# Substitutions in a minibinder against UPF0225 protein EKL30_08970

The target was the UPF0225 protein EKL30_08970 from Pseudomonadota, and the starting design was a 63-residue minibinder. Every structure and binding effect described here was predicted by computation, not measured.

Target sequence: MQTKQDLNTCPCGGMIAGSSYAACCRPFIEGLQPAPSAEHLMRSRYTAYVMADVAYVRATWHPSTRPTDLVLESPGAPHAIRWLGLTVHSHTQLTDTQAQVMFTAKYREAGRAHRIKEHSRFVLESGQWFYVDGDVDFNQP

Starting design: MEEVRALLKRRGISNYKIREYENGSYFVIAYEGERRRLYYVSASDPELRPTSALFAVASWLFR

This is the structural model for those sequences.
Amino acid sequence: MQTKQDLNTCPCGGMIAGSSYAACCRPFIEGLQPAPSAEHLMRSRYTAYVMADVAYVRATWHPSTRPTDLVLESPGAPHAIRWLGLTVHSHTQLTDTQAQVMFTAKYREAGRAHRIKEHSRFVLESGQWFYVDGDVDFNQP
Amino acid sequence: MEEVRALLKRRGISNYKIREYENGSYFVIAYEGERRRLYYVSASDPELRPTSALFAVASWLFR
């Protein structure tokens, strides 16, 4: 049985623009298959933040940099961030096991829209991509 | 907390906000000119490390 979420445009905007959640991030978030590239992983992690799926965010974070007490607010909480969209600017494969993704995420907090940009680093270990860390810049062009 | 401030002083960072995380770890928002940079400081390895913007926004920045 398809849910309403399965028919909606994926929160990440889609690897193919306009793709549904079911056709884009759901297979990775639900553990049906590993993300096949750093960009797939980055997009699925963004979608997991939108959904407050802490298990996925934790599982895809490299242990060397992962916070030990990772928690996320429910999307409906009074002071919860509302994510407004994701733009992926570039995906660069540096080696067979290292890649980088540059993106901007937009969010609303206290009635105001904000942007945050990150140049994220990813590694492939044992057939699975992991987020490592990134350089952030709040001052966007 | 004093250790985090010492790390920031060594880096020449004088304008910042520190938020404590549950296990004695910290998020730091550093204001370096017009830029805001995010760092995570682990209790077990007290170094300023760049961290996930999505995590920081979702978790601590506005609490």

The binder set its second helix against a largely aromatic surface. Its Leu54 lay among target Tyr46, Tyr49, Trp83 and Phe103, its Phe55 against target Tyr49, Trp61, Pro67 and Leu70, and its Val57 against target Ile81, Trp83, Tyr107 and Ile116. Just before the helix, binder Ser52 met target Trp61 and Tyr131, while the binder's third strand reached target Pro67, Val136 and Phe138. This design served as the first lead.

## P50H and S52W

With P50H and S52W, predicted affinity was much lower. Binder Pro50 had grazed target Asp133, and Ser52 had rested against two aromatic rings. The mutant could not be placed reliably, perhaps because tryptophan overfilled the serine's space.

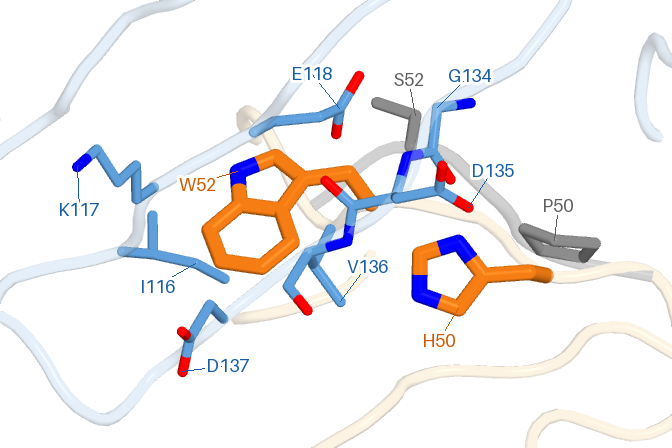
S52W and P50H overlaid on the earlier pose near target Glu118, Asp135 and Val136, with old side chains gray, new ones orange and target residues blue. Dashes in these pictures mark polar contacts in a single prediction; some don't hold up in repeat predictions, and the text doesn't count them.

## R37W and S52K

Pairing R37W with S52K also lowered predicted affinity sharply and left the binding geometry uncertain. Binder Arg37 had only brushed target Val136, so suspicion fell on the long, charged lysine beside target Trp61 and Tyr131.

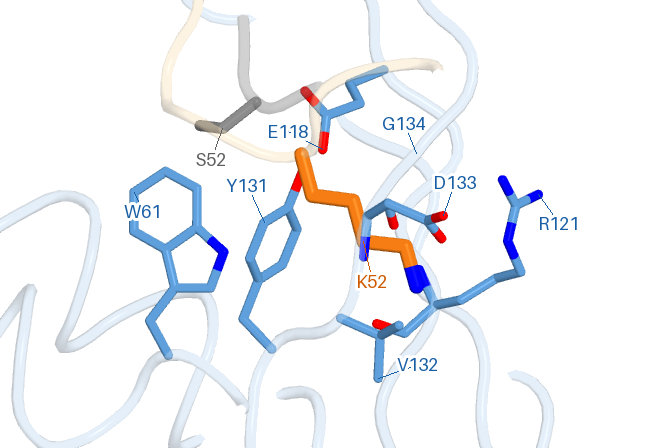
S52K overlaid on the earlier pose near target Trp61, Glu118 and Tyr131.

## E34V and S52T

The E34V and S52T mutant had lower predicted affinity and no dependable pose. Since binder Glu34 had made no lasting contact, even threonine's extra methyl group may have crowded position 52.

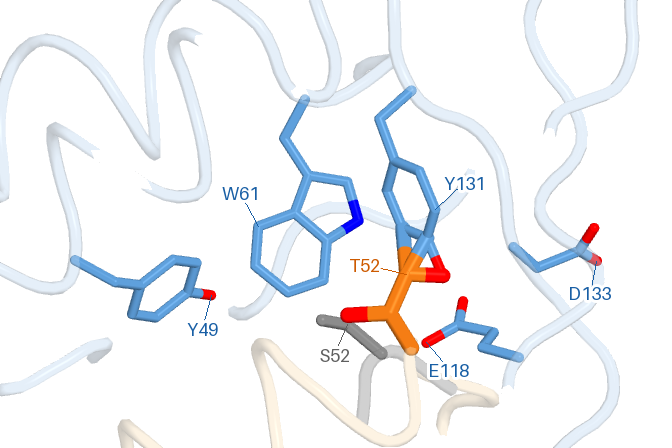
S52T beside target Tyr49, Trp61 and Tyr131.

## Y31K and F55H

Predicted affinity was higher with Y31K and F55H, and this mutant became the current lead. Binder position 31 had no steady contact before or after. His55 kept the phenylalanine's packing partners but lost its backbone hydrogen bond to target Tyr49. Binder Ser52 and Ser42 gained hydrogen bonds to target Tyr49 and Asp69, respectively, and binder Pro50 met target Thr65. The smaller, polar ring may have let its neighbours settle closer.

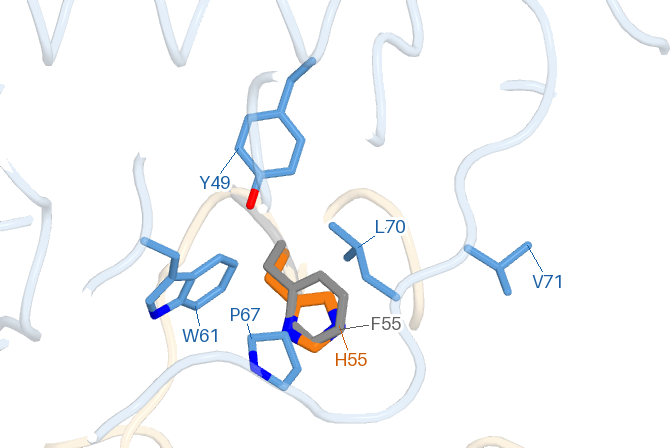
F55H among target Tyr49, Trp61, Pro67 and Leu70.

## D45E and W60H

D45E and W60H gave much higher predicted affinity, and both were carried forward. Binder position 45 still only skimmed target Thr68. Where Trp60 had found no stable partner, His60 hydrogen-bonded to target Glu73, Glu109 and the His79 backbone, and lay against target Ile81. A compact hydrogen-bond donor plausibly suited this acidic patch. Binder Arg49 also gained a hydrogen bond to the backbone of target Arg66, and binder His55 recovered its backbone bond, though Ser42 lost its link to target Asp69.

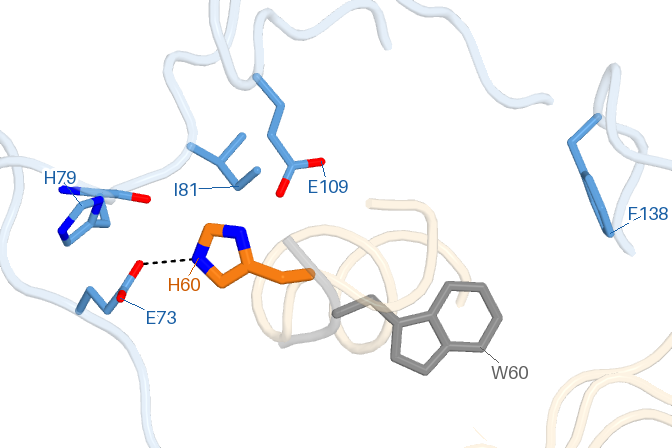
W60H near target Glu73, His79, Ile81 and Glu109.

## P50E and V57P

Against the new lead, P50E and V57P produced far lower predicted affinity, with no trustworthy pose. Proline at binder position 57 may have distorted the helix, while glutamate replaced a ring that had rested on target Thr65 and acidic Asp133.

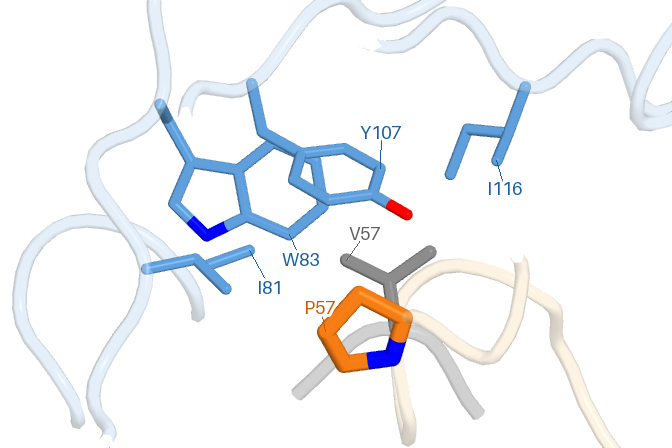
V57P among target Ile81, Trp83, Tyr107 and Ile116.

## H55F and H60K

Predicted affinity fell steeply with H55F and H60K. Binder Phe55 resumed its original packing, and Lys60 formed a salt bridge with target Glu109 but lost the histidine's other partners. Positive charge apparently did not replace that network, although binder Arg37 also lost a salt bridge to target Asp135.

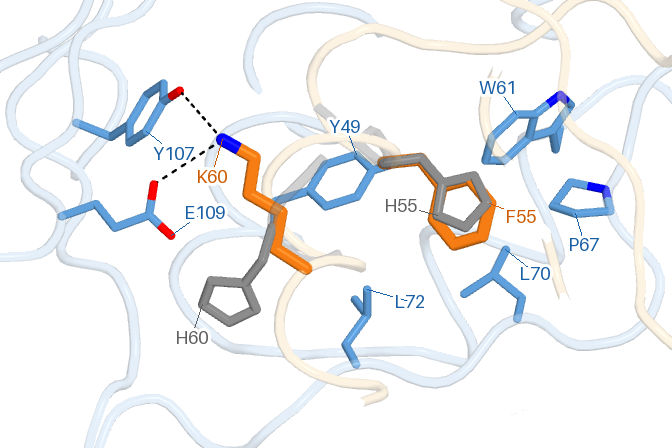
H55F and H60K with target Tyr49, Trp61 and Glu109.

## L54H and F62I

The mutant carrying L54H and F62I was much lower in predicted affinity. Binder His54 kept the leucine's aromatic neighbours, but burying a polar ring there was probably costly. Binder Phe62 had by now settled against target Ile116 and Phe138, whereas Ile62 merely grazed target Glu109. Either substitution could have been responsible.

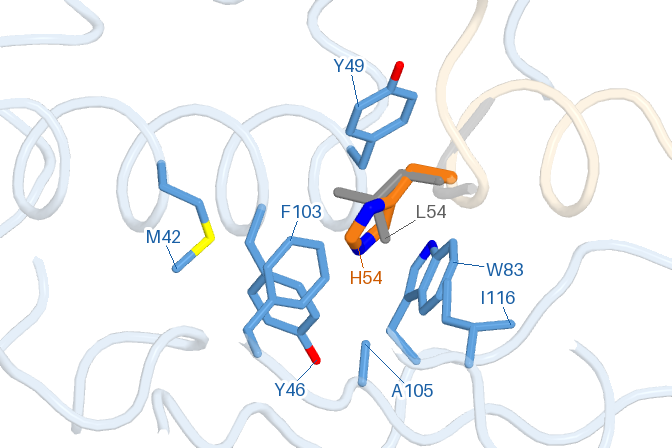
L54H among target Tyr46, Tyr49, Trp83 and Phe103.

## L54W and A58H

L54W with A58H left predicted affinity about the same, so the current lead stayed. Binder Trp54 reached additional target residues, including Met42, Leu86 and Ala105, and binder His58 hydrogen-bonded to the backbone of target Tyr49. Binder His55 and His60 each lost a hydrogen bond, possibly offsetting the broader packing.

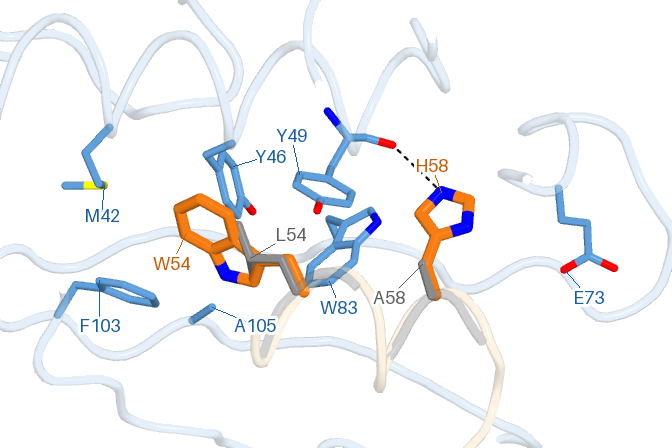
L54W and A58H with target Met42, Tyr49, Glu73 and Trp83.

## V57L and H60F

Much lower predicted affinity followed V57L and H60F. Binder Leu57 retained the valine's partners. Phe60 touched target Glu73, His79 and Ala80, but its ring could not hydrogen-bond, which seemed the likelier cause. Binder Glu22 also came near the like-charged target Glu73.

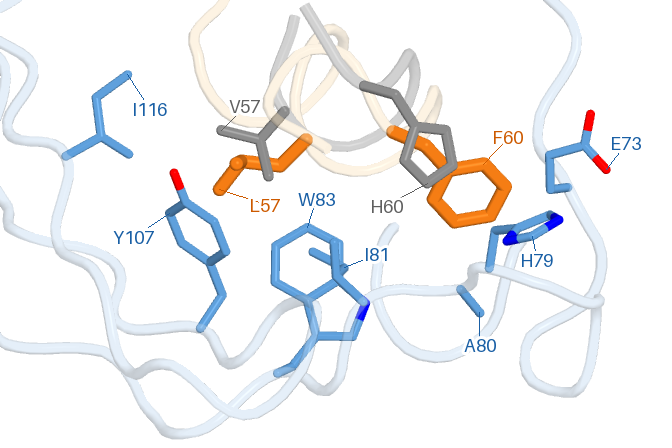
V57L and H60F with target Glu73, His79, Ile81 and Trp83.

## R35M and L38R

With R35M and L38R, predicted affinity was far lower and no convincing pose emerged. Methionine could not keep binder Arg35's salt bridge to target Asp135, and arginine put a charge where binder Leu38 had covered the nonpolar target Val136.

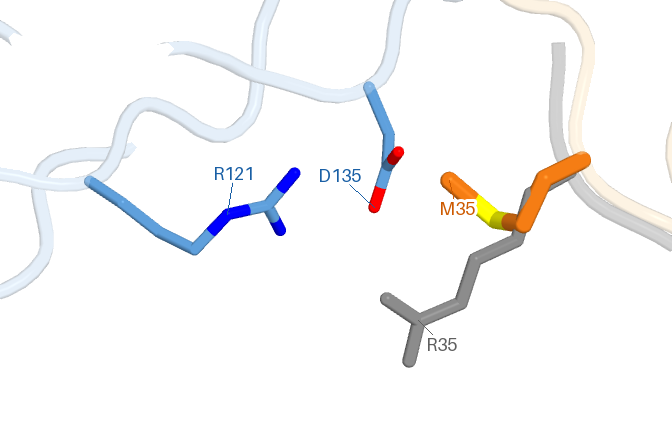
R35M overlaid on the earlier pose near target Arg121 and Asp135.

## T51V and V57I

Predicted affinity was essentially unchanged by T51V and V57I, and neither was kept. Binder Ile57 met the same hydrophobic residues as valine. Binder Val51 gained packing against target Trp61 as binder Ser52 lost it, suggesting an even exchange.

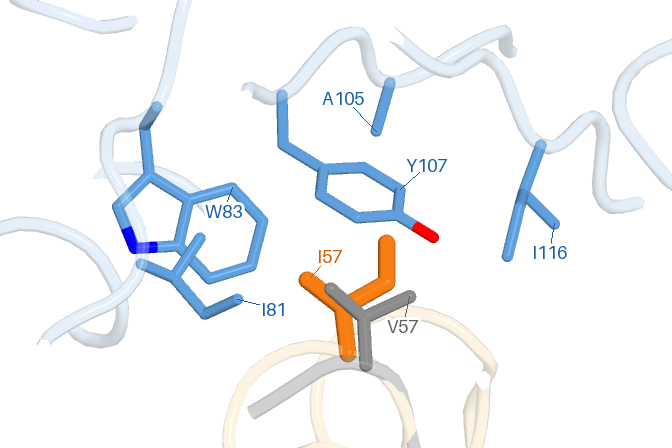
V57I among target Ile81, Trp83, Tyr107 and Ile116.

## H55L and H60V

The substitutions H55L and H60V lowered predicted affinity greatly. Binder Leu55 still packed in the histidine's site, but the short, nonpolar Val60 held no lasting contact. The binder shifted, and its Arg35 lost the salt bridge to target Asp135.

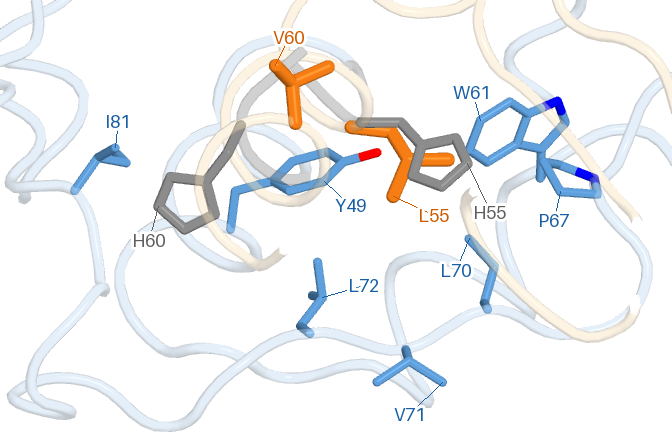
H55L and H60V with target Tyr49, Trp61, Leu70 and Ile81.

## R37N and P50H

For R37N and P50H, predicted affinity was again much lower. Binder Asn37 gave up the salt bridge to target Asp135, and binder His50 lost the proline's close fit against target Thr65 and Asp133. A backbone hydrogen bond between binder Arg36 and target Val136 also disappeared, suggesting a loosened strand.

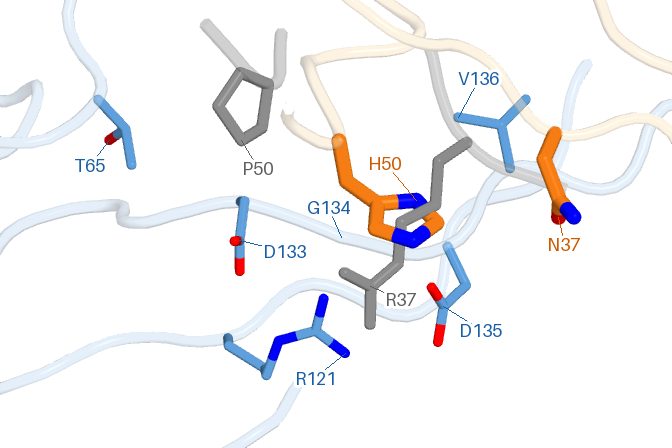
P50H and R37N near target Thr65, Asp133, Asp135 and Val136.

## H55F and F62R

Combining H55F and F62R gave lower predicted affinity. Binder Phe55 added contact with target Leu72, while binder Arg62 traded hydrophobic packing for a salt bridge to target Glu109. As in the earlier H55F mutant, binder Ser52 lost its hydrogen bond to target Tyr49.

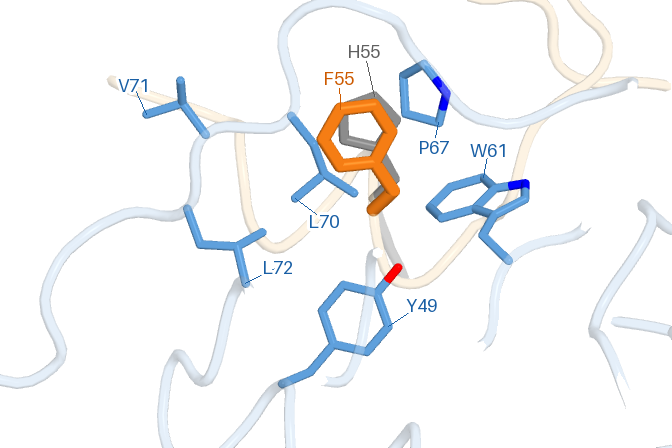
H55F among target Tyr49, Trp61, Pro67 and Leu72.

## I29L and L61F

The I29L and L61F mutant had higher predicted affinity and became the current lead. Binder Leu29 touched target Phe138 as isoleucine had, position 61 still lacked a steady partner, and binder Ser42 lost a hydrogen bond to target Thr68. These contacts did not explain the gain.

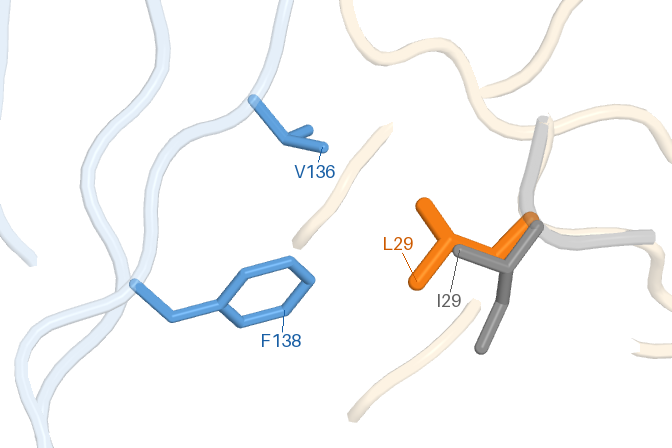
I29L beside target Val136 and Phe138.

## The resulting design and the target's preferences

The best design carried I29L, Y31K, D45E, F55H, W60H and L61F, and its predicted affinity was much higher than that of the start.

Final design: MEEVRALLKRRGISNYKIREYENGSYFVLAKEGERRRLYYVSASEPELRPTSALHAVASHFFR

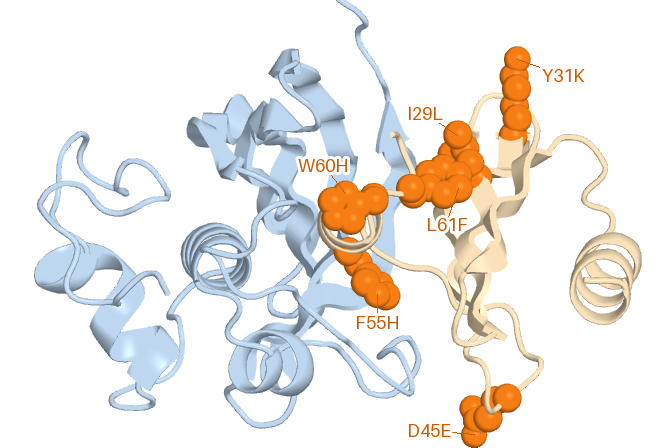
The final complex, with the target pale blue, the binder pale orange and side chains that differ from the start as orange spheres.

The predictions favored a hydrophobic helix face, with leucine at binder position 54 and valine at 57. Tryptophan and isoleucine, respectively, were tolerated there. Around this core they favored proline at 50, a small serine at 52, histidine at 55, phenylalanine at 62, and especially histidine at 60, bridging target Glu73 and Glu109. On the binder's strand, they favored arginines at 35 and 37 beside target Asp135, and leucine at 38 over target Val136.

Because substitutions came in pairs, individual effects remained inferences. Even so, the predictions argued against enlarging binder position 52, replacing Pro50 or His60, putting histidine at 54 or proline in the helix, and removing the strand's salt bridges.